# Substitutions in a nanobody designed against an Altered inheritance of mitochondria protein 1 homolog

The target is a saccharomyceta protein similar to Altered inheritance of mitochondria protein 1 (P39724).

Target sequence: MLRLYRSFSTTVRRLNLAPPAELDAQELHVFKKLNAALEPTRLQVQDISGGCGSMYAIEIASSKFKGIPMVKQHRLVNEVIAEEIKTWHGVRLTTKAD

Starting nanobody, numbered sequentially along the chain: EVQLVESGGGLVEAGGSLRLSCVASGLTSSIKIMAWFRQVPGQEREFVSHIYWRSGVTYYADSVKGRFTISRDNAKNAMYLQMNELKPDDTAVYYCAARNTYYGPATRAENYQFWGQGTQVTVSS

Computed backbone of the complex, before any changes:
């Protein structure tokens, strides 16, 4: 998905998080997308529908959330993963500025 | 392929205001982030402001925060920069830029794939 980000290895320090080994394919996809787009310091993505892929909980802390209200923080997350959210019945978002 | 055309530059006295426009055409559905950069001859392009296209979330360089406002009109595929309280140091060519990915710092010019030709802003003292 994020094949355009190779410019950096020499000039920009990356803060990308390693994904947990236990993520299923959809959890991993969403994790990687948010990790690359929002450069979080903490990120959890979990299918909370018992493996059905219809309900997700996302916890994310990022400096990109500084100075903007929670509603806008949630809108930014929703923008990044808009395609994926279309296939879900719901999502629980927790955002924190750090 | 995205084409960007800026307009609205000109000469203005210090303390005055200008509003820049940028109209996007072509494959505009691919746009994720749009930005304004500015450049003084002999210097690198300087980040001014960017906006996440779908959510409308905005960010500003410290040097313009509180004076400049970026906005967009998704129906017109247009982005704007309202520049208030202009200073001689704001004199530059202003460029509209767009990118089709969220990856990489949005404040760095090399992370933008599409660029306008620029519009001159000159602030006299």
């Amino acid at each position: 998905m994020l094949r355009l980000y190779r410019s950096f290895s020499t000039t920009v320090r990356r803060l990308n998080l390693a994904p947990p080994a236990e993520l299923d394919a959809q959890e991993l996809h969403v994790f990687k997308k948010l990790n690359a787009a929002l450069e979080p310091t903490r990120l959890q993505v979990q299918d909370i529908s018992g493996g059905c892929g219809s309900m997700y909980a996302i916890e994310i802390a990022s400096s990109k959330f500084k100075g903007i209200p929670m509603v806008k923080q949630h809108r930014l997350v929703n923008e990044v993963i808009a395609e994926e959210i279309k296939t879900w019945h719901g999502v629980r978002l927790t955002t924190k500025a750090d | 392929e995205v084409q960007l055309v800026e307009s609205g530059g000109g000469l203005v006295e210090a303390g005055g205001s200008l509003r820049l426009s940028c109209v996007a055409s072509g494959l505009t559905s691919s746009i994720k982030i749009m930005a304004w950069f500015r450049q003084v001859p002999g210097q690198e392009r300087e980040f001014v402001s960017h906006i996440y296209w779908r959510s409308g979330v905005t960010y500003y360089a410290d040097s313009v925060k509180g004076r400049f406002t970026i906005s967009r009109d998704n129906a017109k595929n247009a982005m704007y920069l309202q520049m208030n309280e202009l200073k001689p140091d704001d004199t530059a060519v202003y460029y509209c830029a767009a990118r089709n990915t969220y990856y990489g710092p949005a404040t760095r010019a090399e992370n933008y794939q599409f660029w306008g030709q620029g519009t001159q802003v000159t602030v006299s003292s």

Nothing here was measured, and every structure and outcome is a computed prediction.

## Step 1: V57L/Y102P

V57L/Y102P was predicted to destabilize the complex relative to the starting design. The binder's Val57, in CDR2, had rested against target Lys72 and Leu76. Its Tyr102, in CDR3, had covered target Ala37, Glu79 and Val80 and hydrogen-bonded to Glu79. The variant could not be placed reliably. Proline lacks tyrosine's reach and stiffens the backbone, though Leu57 may share the blame.

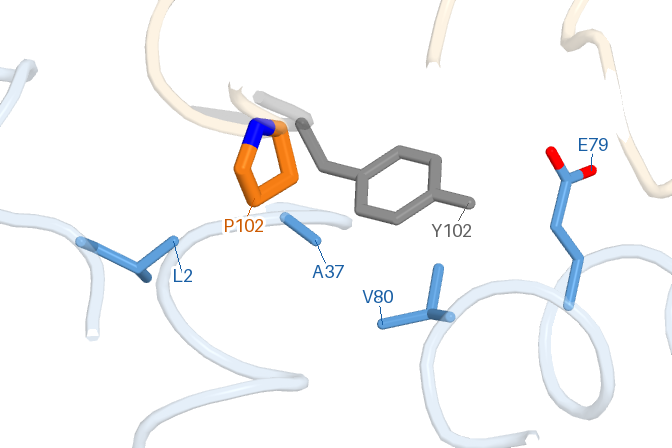
Y102P, laid onto the earlier pose near target Ala37, Glu79 and Val80, with the old side chain gray, the new one orange and target residues blue. These views use one predicted model apiece and draw its polar contacts as dashes; the discussion ignores those that don't recur across predictions.

## Step 2: Y102D

On its own, Y102D was expected to hurt. No trustworthy binding mode emerged. Aspartate removes the aromatic ring from target Ala37 and Val80 and would bring a negative charge toward Glu79, and either could explain the loss.

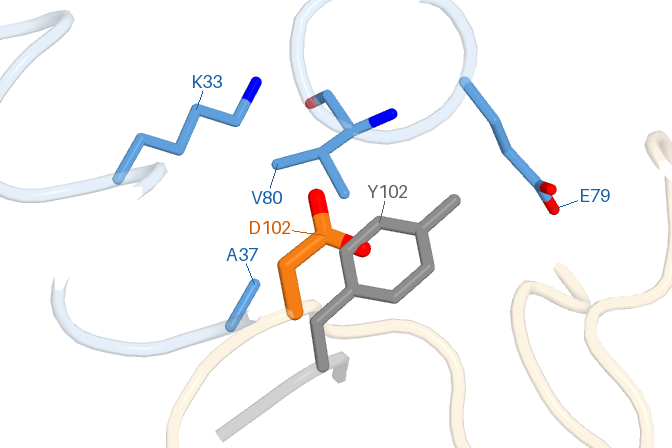
Y102D with target Lys33, Ala37, Glu79 and Val80.

## Step 3: P105Y

The prediction for P105Y was a less stable complex. Pro105, in the binder's CDR3, had only grazed target Glu39, and the tyrosine variant had no dependable placement. So light a contact explains little, but proline may have been shaping the loop.

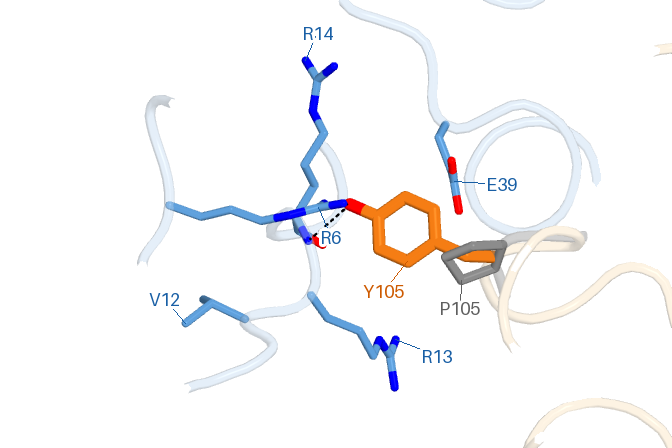
P105Y with target Arg13, Arg14 and Glu39.

## Step 4: Y52F/S55L

Y52F/S55L, both in CDR2, was predicted to stabilize the complex and became the best design so far. Phe52 kept the tyrosine's contact with target Leu76 but let go of Glu79. Ser55 had hydrogen-bonded to target Glu79 through side chain and backbone. Leu55 gave up those bonds, stayed against Arg75 and Glu79, and added Leu76.

The binder also shifted, so that its Arg54 lost a backbone hydrogen bond to Glu79 and its Tyr103 left target Ala36. More nonpolar cover around the helical Leu76 probably outweighed these losses, though neither substitution was tested alone.

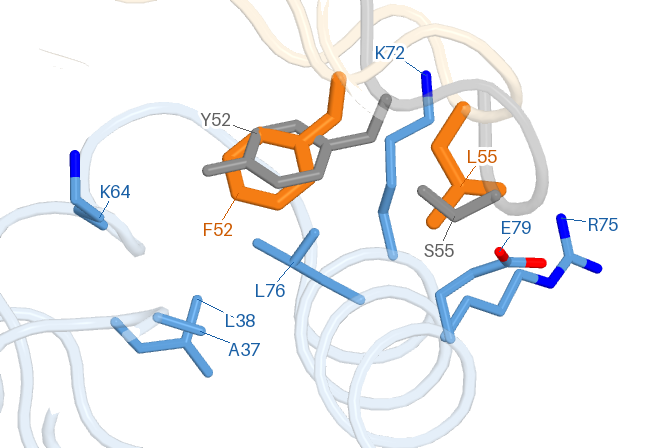
Y52F/S55L with target Ala37, Leu38, Arg75, Leu76 and Glu79.

## Step 5: F52T/R108K

F52T/R108K was expected to hurt badly. The model no longer settled on a binding mode. Threonine is probably too short to replace the binder's Phe52 against target Leu76. Arg108, in CDR3, had merely brushed target Arg13, which makes the conservative change to lysine the less likely cause.

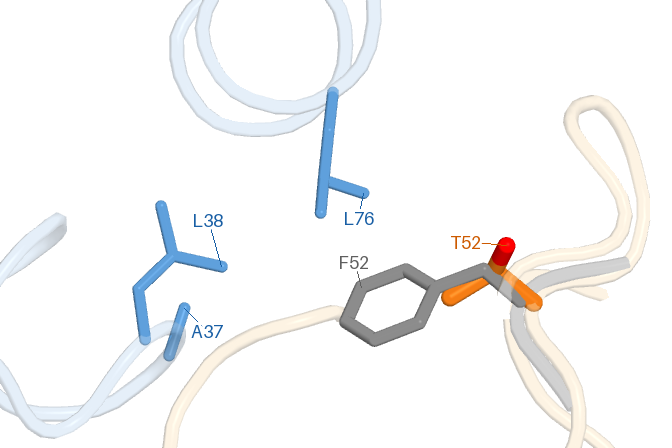
F52T, laid onto the earlier pose, with target Ala37, Leu38 and Leu76.

## Step 6: L55E/Y103S

A large predicted destabilization followed L55E/Y103S. The binder's Leu55 had lain across target Arg75, Leu76 and Glu79, and its Tyr103 against target Lys33. The variant's position was uncertain. Glutamate might pair with Arg75, but it would also put a charge beside nonpolar Leu76 and acidic Glu79. The cost of Ser103 could not be separated out.

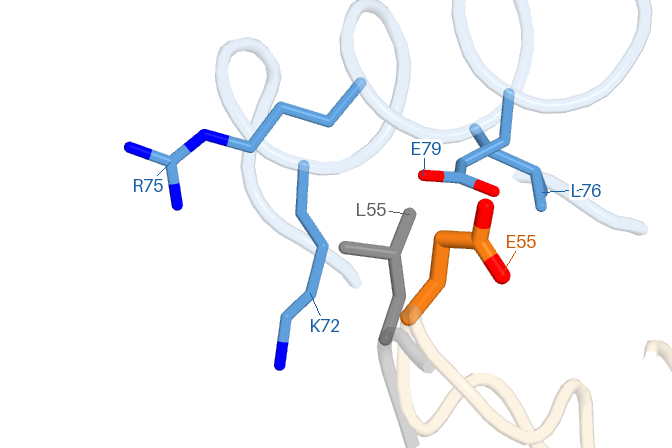
L55E, laid onto the earlier pose, with target Lys72, Arg75, Leu76 and Glu79.

## Step 7: R54S/R108T

R54S/R108T was predicted to destabilize the complex. It removed a salt bridge between the binder's Arg54 and target Glu79, along with Arg108's faint contact with target Arg13. With no reliable placement to inspect, it was unclear which substitution mattered, or whether the salt bridge did.

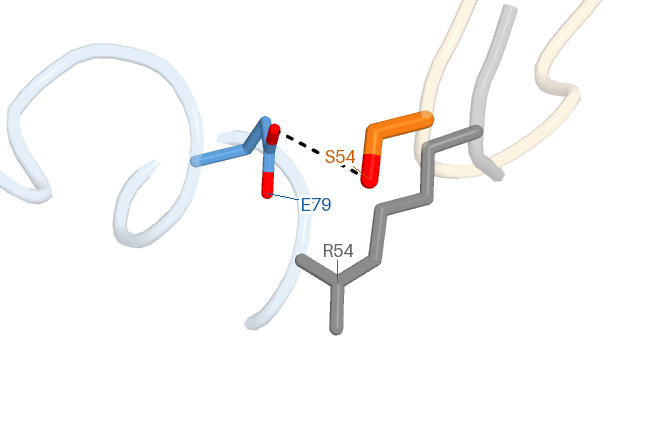
R54S with target Glu79.

## Step 8: R99Q/Y103T

R99Q/Y103T, both in CDR3, was expected to help greatly and was carried forward. Binder position 99 had no persistent target contact as either residue. Tyr103 had leaned on target Lys33, whereas Thr103 only skimmed Ala36.

The larger changes lay elsewhere, as the binder repositioned. Its Tyr102 gained target Lys33 and Ala37 while losing Glu79, hydrogen bond included. Its Pro105 settled against target Glu39, and its Leu55 moved off Glu79. Removing a bulky neighbor may have let Tyr102 seat better, but Gln99 could also have reshaped the loop.

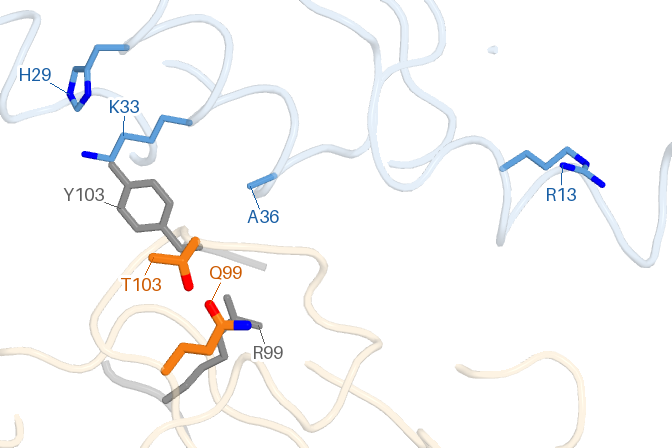
R99Q/Y103T with target Arg13, His29, Lys33 and Ala36.

## Step 9: Y59F/Y102K

With Y59F/Y102K, the complex was predicted to be far less stable. The binder's Tyr59, in CDR2, had lain along target Lys64 and hydrogen-bonded to its backbone, which phenylalanine's side chain cannot do. Lys102 would replace the ring spanning target Lys33, Ala37 and Val80 with a flexible chain carrying the same charge as Lys33. No convincing arrangement was found, and both substitutions may have contributed.

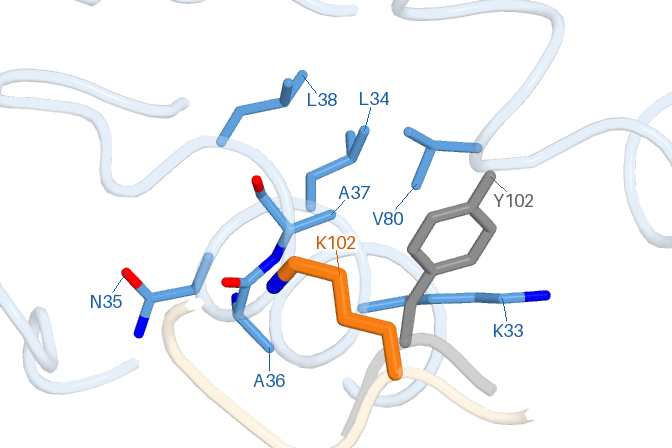
Y102K, laid onto the earlier pose, with target Lys33, Ala37, Leu38 and Val80.

## Step 10: R54W/P105K

R54W/P105K was expected to hurt. The binder's Trp54 made only glancing contact with target Glu79, where arginine had formed a salt bridge. Lys105 traded proline's contact with target Glu39 for a hydrogen bond to Asn16, in a target loop. The binder's Tyr102 even recovered its contact and hydrogen bond with Glu79. Those polar gains apparently did not repay what the pair gave up.

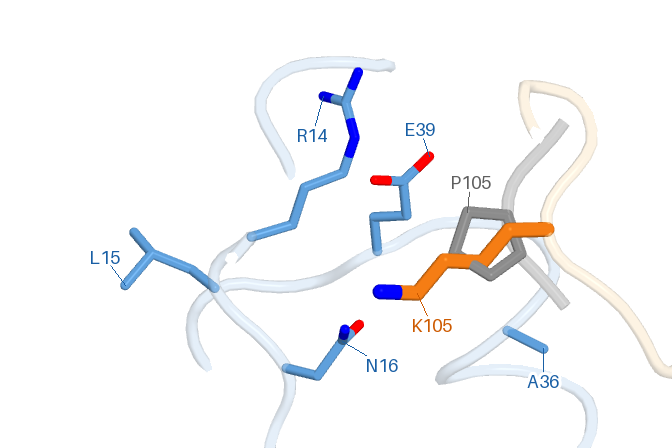
P105K with target Arg14, Asn16, Ala36 and Glu39.

## Step 11: Y102I

Y102I alone was predicted to destabilize the complex severely. The binder's Ile102 still touched target Ala37 and Val80, but it lost Lys33 and the binder shifted. Hydrophobicity was evidently not enough. Tyrosine's long, flat side chain probably suits the job of covering all these residues at once.

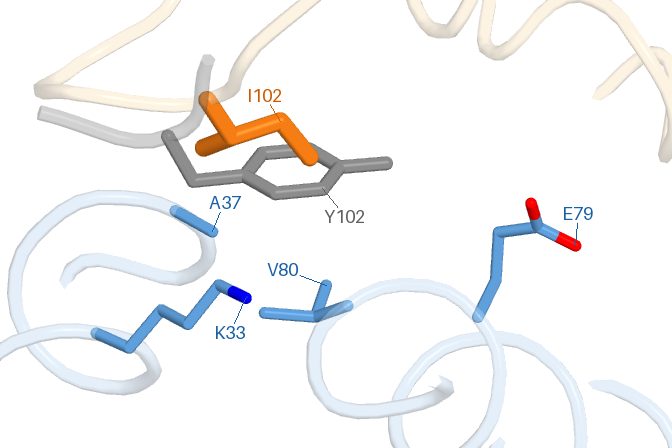
Y102I with target Lys33, Ala37, Glu79 and Val80.

## Step 12: R54G

R54G was predicted to stabilize the complex, and it was kept. The salt bridge to target Glu79 disappeared, but the binder's Gly54 and Leu55 both made backbone hydrogen bonds to that residue, and Leu55 rested against it again. The binder's Val57 lost target Lys72.

Glycine's small size and conformational freedom probably let the CDR2 backbone close in on Glu79. An exposed salt bridge competes with water and can be worth less than a close backbone fit. The salt bridge was therefore an incomplete explanation for step 7.

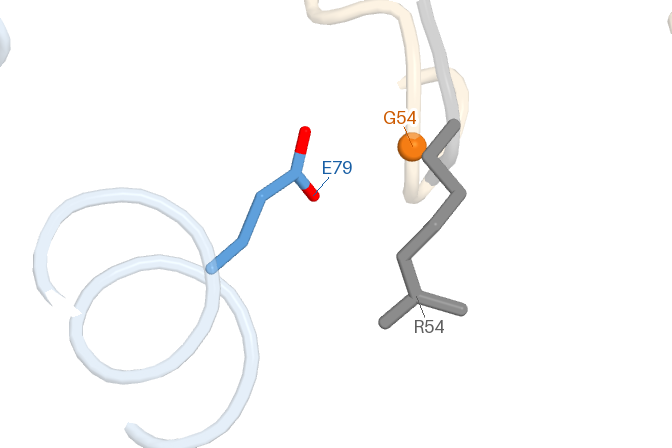
R54G with target Glu79.

## Step 13: G54L/L55V

G54L/L55V was expected to hurt relative to the new best design so far. The binder's Leu54 touched target Glu79, but the backbone hydrogen bonds from both positions were lost. The shorter Val55 kept only target Arg75, giving up Leu76 and Glu79. A new contact between binder Val57 and target Ile68 did not compensate. Together the substitutions seem to have undone the loop's fit on this helix.

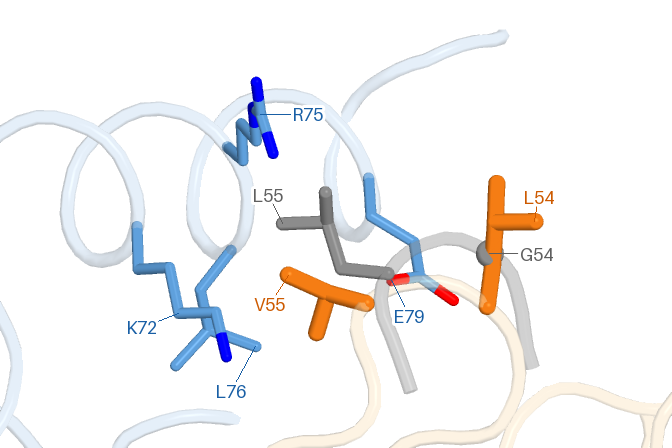
G54L/L55V with target Lys72, Arg75, Leu76 and Glu79.

## Step 14: Y102L

For Y102L, the prediction was a much less stable complex. The variant could not be positioned with any certainty. Like isoleucine, leucine is nonpolar but shorter than tyrosine, and it presumably could not reproduce the ring's coverage of target Lys33, Ala37 and Val80.

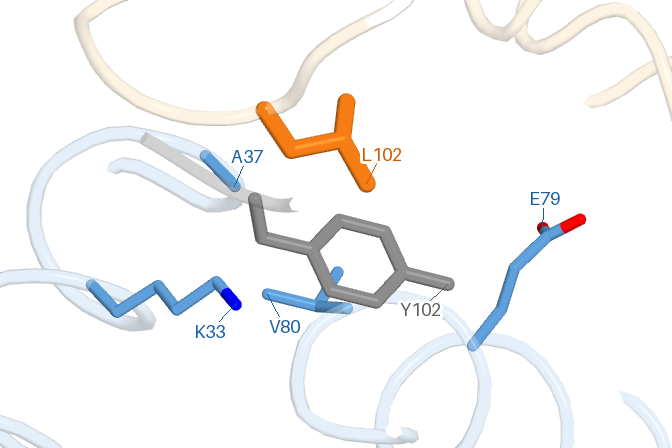
Y102L with target Lys33, Ala37, Glu79 and Val80.

## Step 15: T107S/A109P

T107S/A109P was expected to help and joined the best design so far. Neither of these binder CDR3 positions held a lasting target contact before or after, so the contacts do not explain the gain. Proline may have restrained the loop in a useful conformation, but its effect was not separated from that of Ser107.

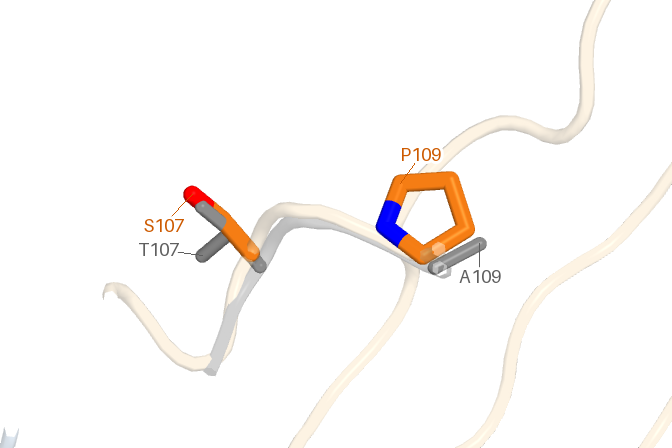
T107S/A109P, with no target residue close enough to be drawn.

## Step 16: G54V/Y59F

G54V/Y59F was predicted to destabilize the complex. The binder's Val54 preserved the backbone hydrogen bond to target Glu79 and added side-chain contact. Phe59 remained against target Lys64 but lost the hydrogen bond to its backbone. The missing hydroxyl is the more visible explanation, although a branched residue at 54 could also have strained the loop.

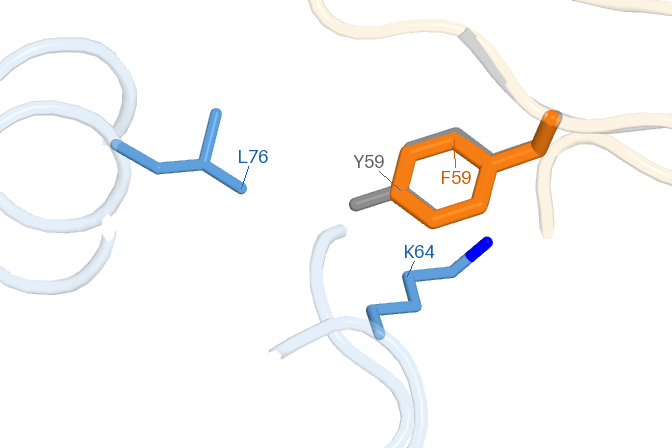
Y59F with target Lys64 and Leu76.

## Step 17: I33G/T101N

I33G/T101N was predicted to leave stability about the same and was not kept. Neither binder position, 33 in CDR1 or 101 in CDR3, engaged the target consistently in either form. Elsewhere, the binder's His50 lost a hydrogen bond to target Lys64 and its Phe52 lost target Leu38, which suggests that these contacts were secondary.

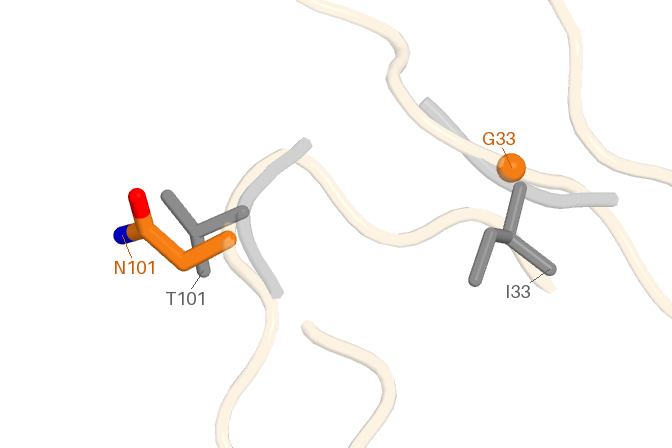
I33G/T101N, with no target residue near enough to be shown.

## Step 18: Y59G/R108W

Y59G/R108W was expected to hurt considerably. No credible binding mode remained. Glycine at binder position 59 removes both the ring and the hydroxyl that had engaged target Lys64. Arg108 had been in only marginal contact with target Val12, though a bulky tryptophan there may have added to the damage.

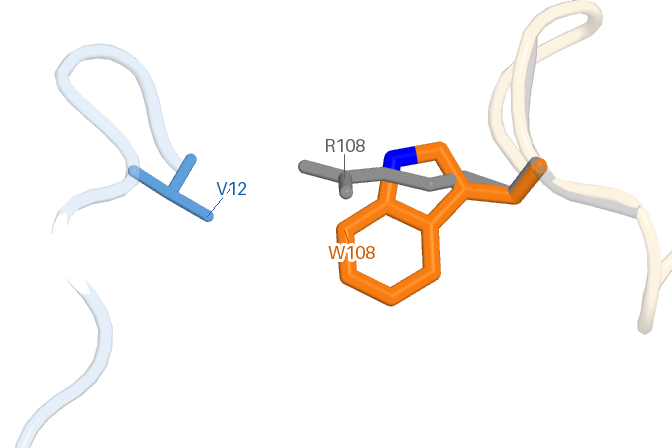
R108W, laid onto the earlier pose, with target Val12.

## Step 19: Y59E

By itself, Y59E was predicted to destabilize the complex strongly. The binder's Glu59 formed a salt bridge with target Lys64, but it also came close to the like-charged target Glu39. Tyrosine's ring contact and its hydrogen bond to the Lys64 backbone were gone. Pairing with the lysine's charge appears to be a poor replacement for them, especially with an acid nearby.

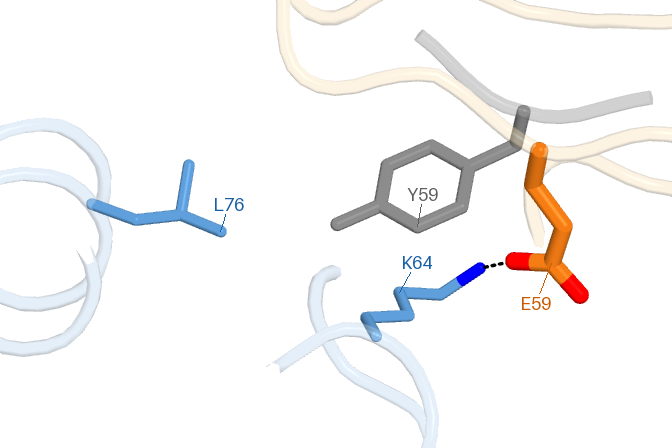
Y59E with target Lys64 and Leu76.

## The final design

The best design overall came from step 15 and carried Y52F/R54G/S55L/R99Q/Y103T/T107S/A109P. It was predicted to form a far more stable complex than the starting nanobody, with a confidently modelled interface.

Final sequence: EVQLVESGGGLVEAGGSLRLSCVASGLTSSIKIMAWFRQVPGQEREFVSHIFWGLGVTYYADSVKGRFTISRDNAKNAMYLQMNELKPDDTAVYYCAAQNTYTGPASRPENYQFWGQGTQVTVSS

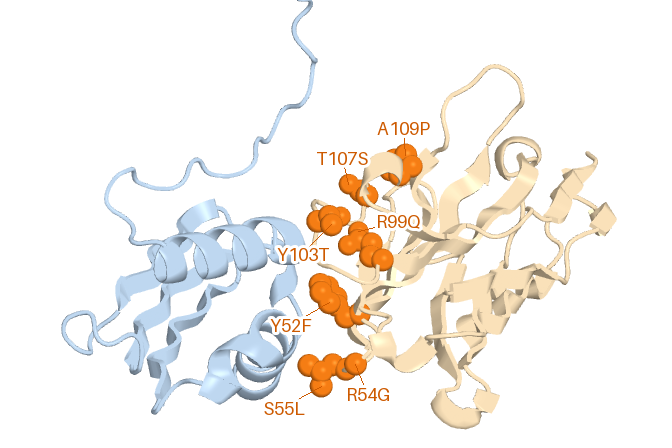
The whole final complex, with the target pale blue, the binder pale orange and side chains that differ from the start as orange spheres.

## What this target wants from a binder

The predictions favor nonpolar cover from CDR2 on a mostly helical surface centered on target Leu76. The binder's Phe52 lay against target Ala37, Leu38 and Leu76, its Leu55 against Arg75, Leu76 and Glu79, and its Val57 against Leu76. At binder position 54 they favor glycine, which allowed the backbone there and at 55 to hydrogen-bond to target Glu79.

They also favor keeping tyrosine at binder positions 59 and 102. Tyr59 offered target Lys64 both a ring and a hydrogen bond to its backbone, with binder His50 in a supporting role. Tyr102 spanned target Lys33, Ala37 and Val80, and every replacement tried fared worse. Elsewhere in CDR3, the favored design kept Pro105 against target Glu39 and gained from the pairs Gln99/Thr103 and Ser107/Pro109, probably through loop shape.

The predictions argue against acidic residues at binder positions 59 and 102, and against aliphatic stand-ins for Tyr102. Less directly, since these changes came in pairs, they disfavor a small polar residue at 52, an acidic or shorter one at 55, and bulk at 54. Although the target surface carries many charges, the modelled complexes gained more from close fit than from salt bridges.